The target is a peptidase propeptide and YPEB domain-containing protein from Roseobacteraceae, possibly represented here by a single domain.

Target sequence: MYFRALAASAFIASPLLADASTRADELLKLIRDNGCQMTTAEADELLPKHNFTMDETRDIARAWAKAGLIEMNDFAGIKLSEKGCQGA

Starting nanobody (VHH) binder, with both chains numbered sequentially as shown: EVQLVESGGGLVKPGGSLRLSCAASGFLSSVGITAWFRQAPGKEREFVSAISSRGKTKYADSVKGRFTISRDNAKNSLYLQMNSLRAEDTAVYYCAATDVYLGPGYFDYWGQGTLVTVSS

All structures and binding effects described here were predicted by computation, not measured.

## Trial 1: Position 108

Mutating the binder from D to Y at position 108, in CDR3, was computed to be favorable and was carried forward. The aspartate had formed salt bridges with target R58 and R62, whereas the tyrosine lay against both arginines. An aromatic face may suit these long, cationic side chains better than a carboxylate, which is costly to strip of water. Elsewhere, binder L102 reached target A43 and binder Y101 lost touch with target T40.

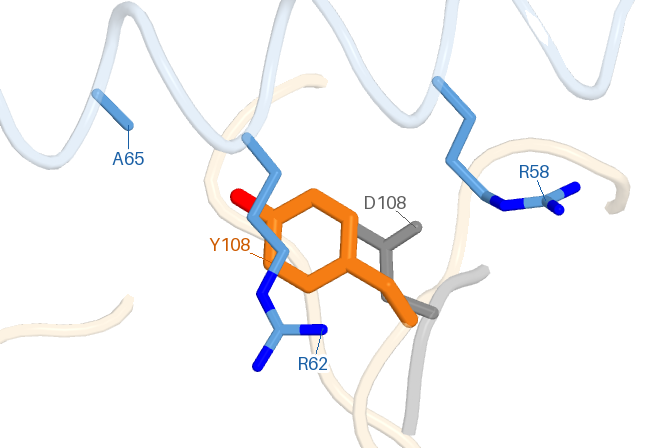
D to Y at position 108, with the old side chain in gray, the new one in orange, and target R58, R62 and A65 in blue. Here and below, any dashes link polar atoms that lie close in one sampled model; only those that persist from model to model count as bonds in the text.

## Trial 2: Positions 52 and 101

Combining S to G at position 52, in CDR2, with Y to M at position 101, in CDR3, greatly underperformed the best design so far in silico. Glycine lacked the hydroxyl that had hydrogen-bonded to target D74. Methionine still touched target F75, but a backbone hydrogen bond to target G77 gave way to one with T40. Either mutation, or both, could have caused the decline.

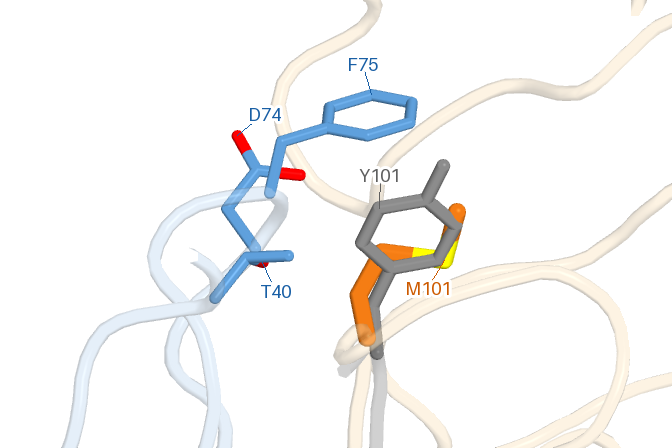
Y to M at position 101, near target T40, D74 and F75.

## Trial 3: Position 50

A to I at position 50, in CDR2, was expected to reduce affinity. Both side chains met target F75, so the added bulk found no new partner. Small gains elsewhere came with the loss of the contact between binder L102 and target A43. The branched isoleucine may have crowded F75, although the contacts did not establish this.

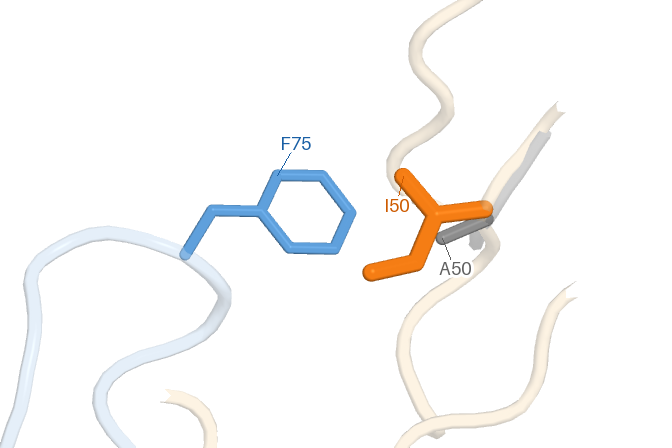
A to I at position 50, beside target F75.

## Trial 4: Position 33

In CDR1, I to H at position 33 was computed to be unfavorable. Histidine kept the contacts that isoleucine had made with target D74 and F75 and added a hydrogen bond to the D74 backbone, while binder R54 parted from target M72. The new bond may not have repaid the cost of partly burying a polar ring.

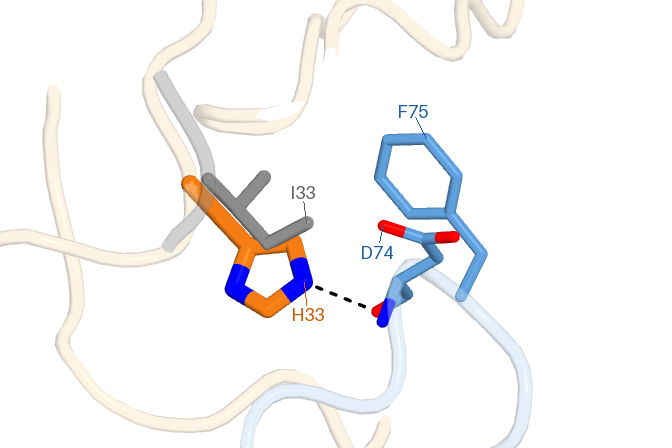
I to H at position 33, with target D74 and F75.

## Trial 5: Position 106

The CDR3 mutation Y to W at position 106 underperformed in silico. Tryptophan rested on the same helical patch as tyrosine, formed by target M54, T57 and R58, but binder V100 lost its contact with target I70. The larger ring may have displaced the loop without gaining anything in return.

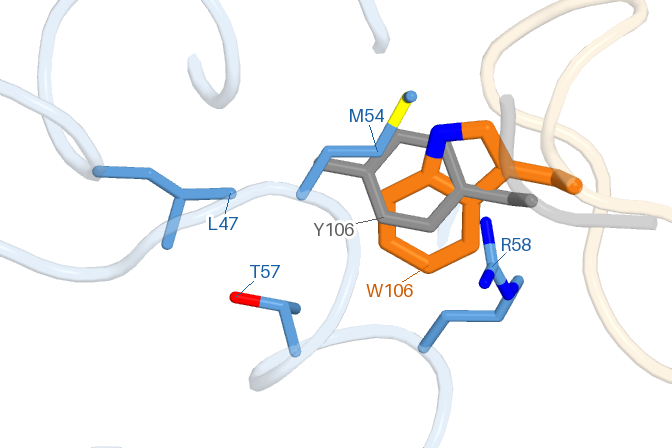
Y to W at position 106, among target L47, M54, T57 and R58.

## Trial 6: Position 33

I to Y at position 33 was expected to enhance affinity, and it joined Y108 in the best design so far. Where isoleucine had touched only target D74 and F75, tyrosine also reached M72 and hydrogen-bonded to the backbone of N73, D74 and F75. A long aromatic side chain tipped with a hydroxyl plausibly suits this target loop, which offers both nonpolar surface and free backbone groups. The shorter histidine had not reached M72.

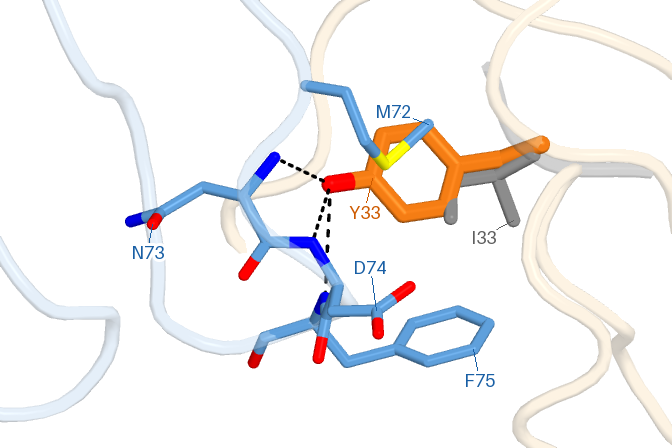
I to Y at position 33, alongside target M72, N73, D74 and F75.

## Trial 7: Position 108

The reversion Y to D at position 108 was computed to be strongly unfavorable, so tyrosine stayed. The salt bridges to target R58 and R62 returned, but the close packing against R62 disappeared, as did the contact between binder L102 and target A43. This mirrored the first trial and again suggested that covering the arginines mattered more at this position than matching their charge.

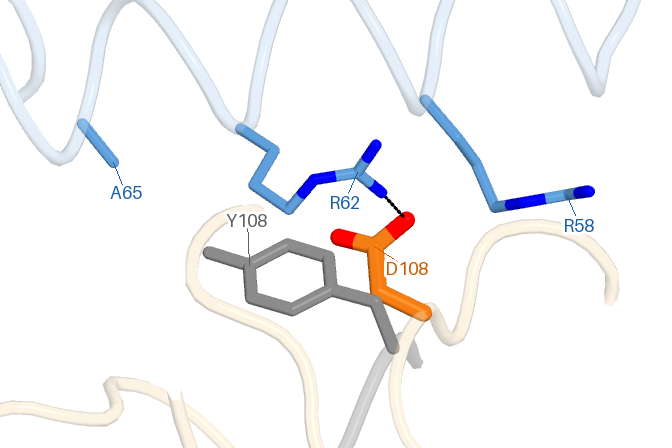
Y to D at position 108, with target R58, R62 and A65.

## Trial 8: Position 105

With G to D at position 105, in CDR3, the binder underperformed in silico. Aspartate preserved the backbone hydrogen bond to target R58 and added contact with target M54, while binder Y108 and Y109 gained hydrogen bonds to target R62. However, binder Y33 lost its bond to the target F75 backbone, and binder L102 left target A43. The loop may have needed glycine's flexibility, or a charge may have been poorly suited to the methionine surface.

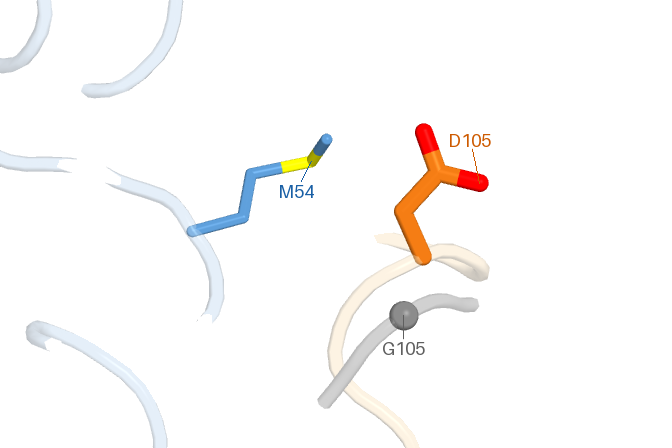
G to D at position 105, next to target M54.

## Trial 9: Positions 53 and 100

Reduced affinity was expected when S to Y at position 53, in CDR2, was paired with V to A at position 100, in CDR3. Residue 53 only grazed target M72 in either form. Valine had spanned target A61, I70 and I78, whereas alanine reached only I78. New contacts from binder V31 to target E71 and from binder L102 to target M38 did not compensate. An underfilled hydrophobic patch was a likely cause, though neither mutation was tested alone.

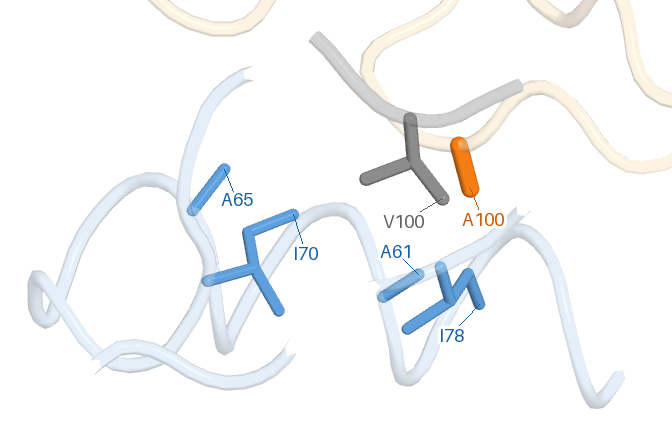
V to A at position 100, among target A61, A65, I70 and I78.

## Trial 10: Positions 33 and 108

Y to W at position 33 and Y to T at position 108 were together computed to be highly unfavorable. Tryptophan still covered target M72, D74 and F75, but of tyrosine's hydrogen bonds to the target backbone it retained only that to D74. Threonine touched target R62 and no longer reached R58. The earlier reversion at position 108 suggested that losing that ring was costly, but the effect of tryptophan could not be separated.

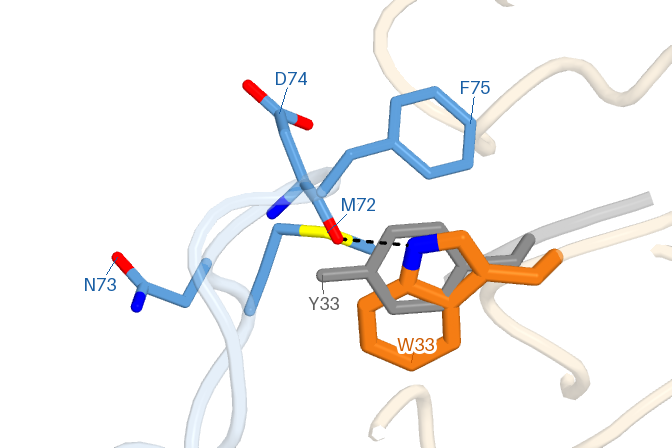
Y to W at position 33, beside target M72, N73, D74 and F75.

## Trial 11: Positions 33 and 101

A design carrying Y to Q at position 33 and Y to W at position 101 underperformed by a wide margin in silico. Glutamine touched only target F75 and made none of tyrosine's hydrogen bonds. Binder W101 stayed against F75 and gained backbone hydrogen bonds with target T40 and G77, but binder V100 withdrew from target A61 and I70. Losses around both CDR1 and CDR3 may therefore have contributed.

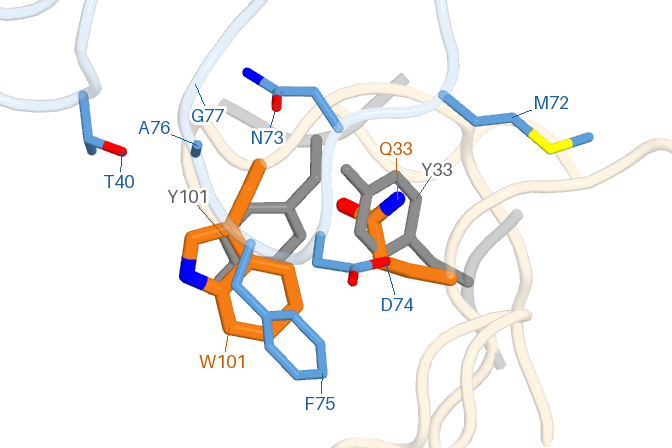
Y to Q at position 33 and Y to W at position 101, with target T40 and the stretch from M72 to G77.

## Trial 12: Positions 99 and 102

The CDR3 pair D to E at position 99 and L to I at position 102 outperformed the best design so far in silico, and both were carried forward. Aspartate had touched target A65, while the longer glutamate lay along target R62 and formed a salt bridge with it. Isoleucine kept leucine's contact with target I78, gave up A43 and G77, and made a backbone hydrogen bond to T40.

Nearby, binder Y101 paired its backbone with that of target I78, and binder Y109 hydrogen-bonded to target R62. Some interactions lapsed, including the bonds from binder G105 to target R58 and from binder Y33 to target F75. Better charge pairing and a reseated loop could both have helped, so neither mutation could be credited alone.

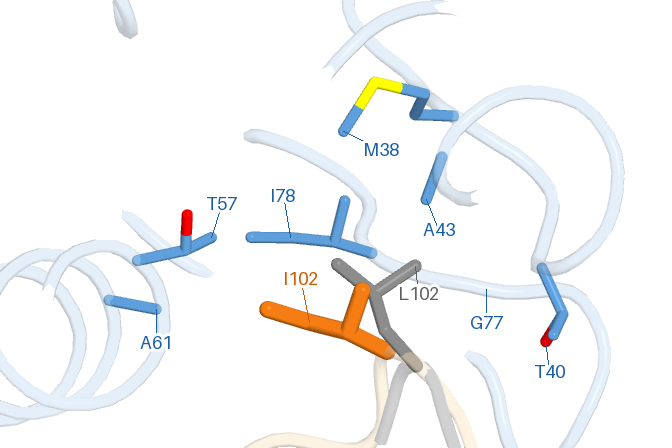
L to I at position 102, with target residues including T40, A43, G77 and I78.

## Trial 13: Position 101

Y to F at position 101 was computed to be roughly neutral, and tyrosine was retained. Phenylalanine preserved both the contact with target F75 and the backbone pairing with target I78. The hydroxyl therefore appeared to contribute little.

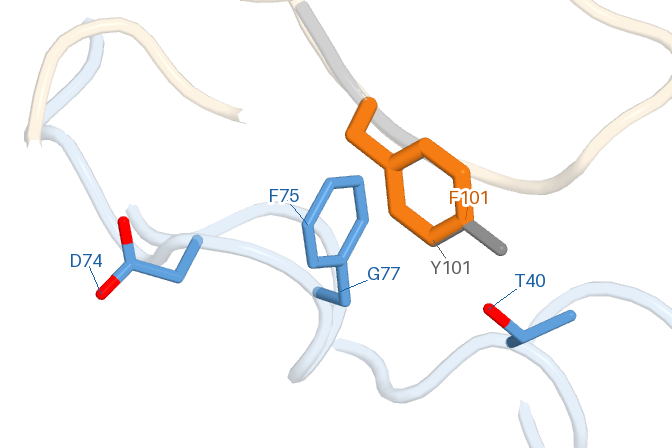
Y to F at position 101, near target T40, D74, F75 and G77.

## Trial 14: Positions 33 and 103

Y to D at position 33, together with G to L at position 103 in CDR3, was expected to reduce affinity sharply. Aspartate kept only the contact with target F75 and brought a negative charge near target D74. Glycine had scarcely reached target T40, whereas leucine met A43, D44 and M54, but the backbone bond between binder Y101 and target I78 broke. Losing Y33 probably mattered, although a distorted CDR3 may have shared the blame.

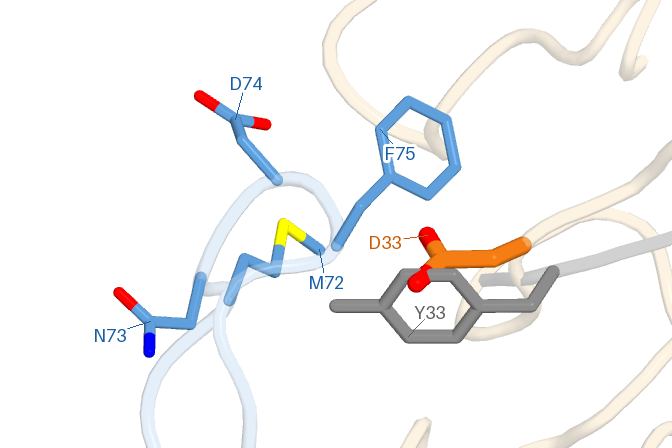
Y to D at position 33, facing target M72, N73, D74 and F75.

## Trial 15: Positions 33 and 99

Introducing Y to I at position 33 with E to K at position 99 was computed to be unfavorable. Isoleucine lost target M72 and the hydrogen bond to the D74 backbone. Lysine could not replace glutamate's salt bridge with target R62 and lay against A65 and M72 instead. Binder E1 paired with R62, but binder Y101 lost its backbone bond to target I78. Each mutation removed a plausibly useful interaction, leaving their shares unresolved.

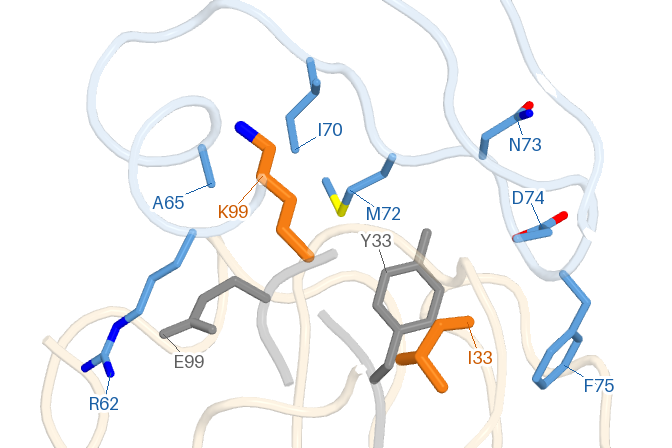
Y to I at position 33 and E to K at position 99, with target residues including R62, A65, M72, D74 and F75.

## Trial 16: Position 106

On its own, Y to L at position 106 severely underperformed in silico. Tyrosine had stretched across target M54, T57 and R58, while leucine reached only M54. Binder I102 took up contacts with that patch, and the backbone pairing of binder Y101 with target I78 was lost. The tyrosine ring thus seemed both to cover the helix and to hold the rest of CDR3 in place.

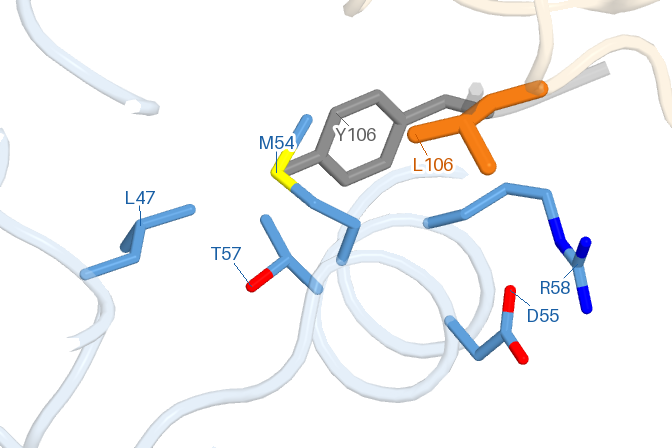
Y to L at position 106, among target L47, M54, D55, T57 and R58.

## Trial 17: Positions 102 and 106

I to M at position 102 plus Y to W at position 106 was expected to reduce affinity. Methionine kept isoleucine's interactions and spread over target T40, A43 and M54. Tryptophan remained on target T57 and R58 but traded M54 for A61 and I78. Meanwhile, target I78 lost its contact with binder V100 and its backbone bond with binder Y101. As in trial 5, tryptophan may have unsettled the loop, though methionine's own effect remained unknown.

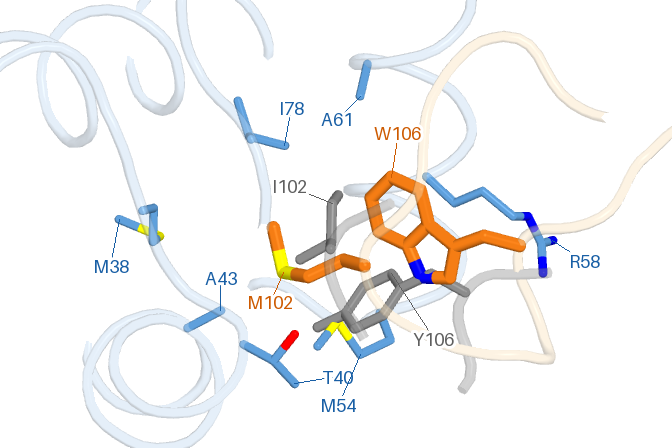
I to M at position 102 and Y to W at position 106, with target residues including T40, A43, M54, R58 and I78.

## Trial 18: Position 52

The mutation S to P at position 52 was computed to be unfavorable. Proline still touched target F75 but lost serine's contact and hydrogen bond with target D74. Binder R54 and K56 also lost their packing against target M72 and D74, respectively. Consistent with the glycine in trial 2, this suggested a role for the serine hydroxyl, although proline may also have strained CDR2.

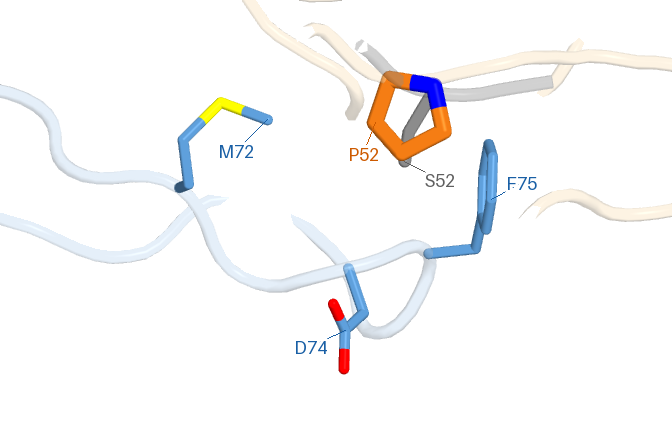
S to P at position 52, near target M72, D74 and F75.

## The final design and the target's preferences

The best design overall came from trial 12 and greatly outperformed the starting nanobody in silico. It carried I to Y at position 33, D to E at position 99, L to I at position 102 and D to Y at position 108, and its interface was predicted with confidence.

Final sequence: EVQLVESGGGLVKPGGSLRLSCAASGFLSSVGYTAWFRQAPGKEREFVSAISSRGKTKYADSVKGRFTISRDNAKNSLYLQMNSLRAEDTAVYYCAATEVYIGPGYFYYWGQGTLVTVSS

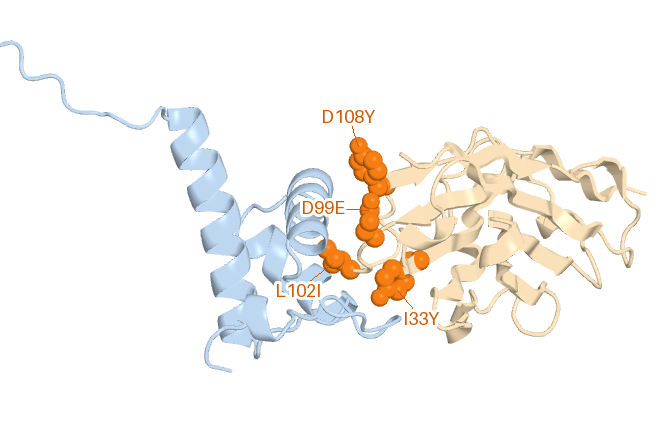
The final complex, with the target in pale blue, the binder in pale orange and the side chains that differ from the start as orange spheres.

The predictions favored tyrosine at binder positions 33, 106 and 108. Y33 covered the target loop from M72 to F75 and hydrogen-bonded to its backbone, Y106 lay across target M54, T57 and R58, and Y108 rested against target R58 and R62. Around target D74 and F75, they favored a small residue at binder position 50 and a hydrogen-bonding serine at 52, with tyrosine or phenylalanine about equally acceptable at 101. Paired mutations gave less direct support for binder E99 opposite target R62, and for the branched hydrophobic V100 and I102 against target I78.

The predictions disfavored extra bulk at binder position 50, proline at 52, histidine or isoleucine at 33, aspartate at 105 or 108, and leucine or tryptophan at 106. Additional contacts or salt bridges did not by themselves improve predicted binding, and the favored designs were those that kept the target's loop and helix covered together.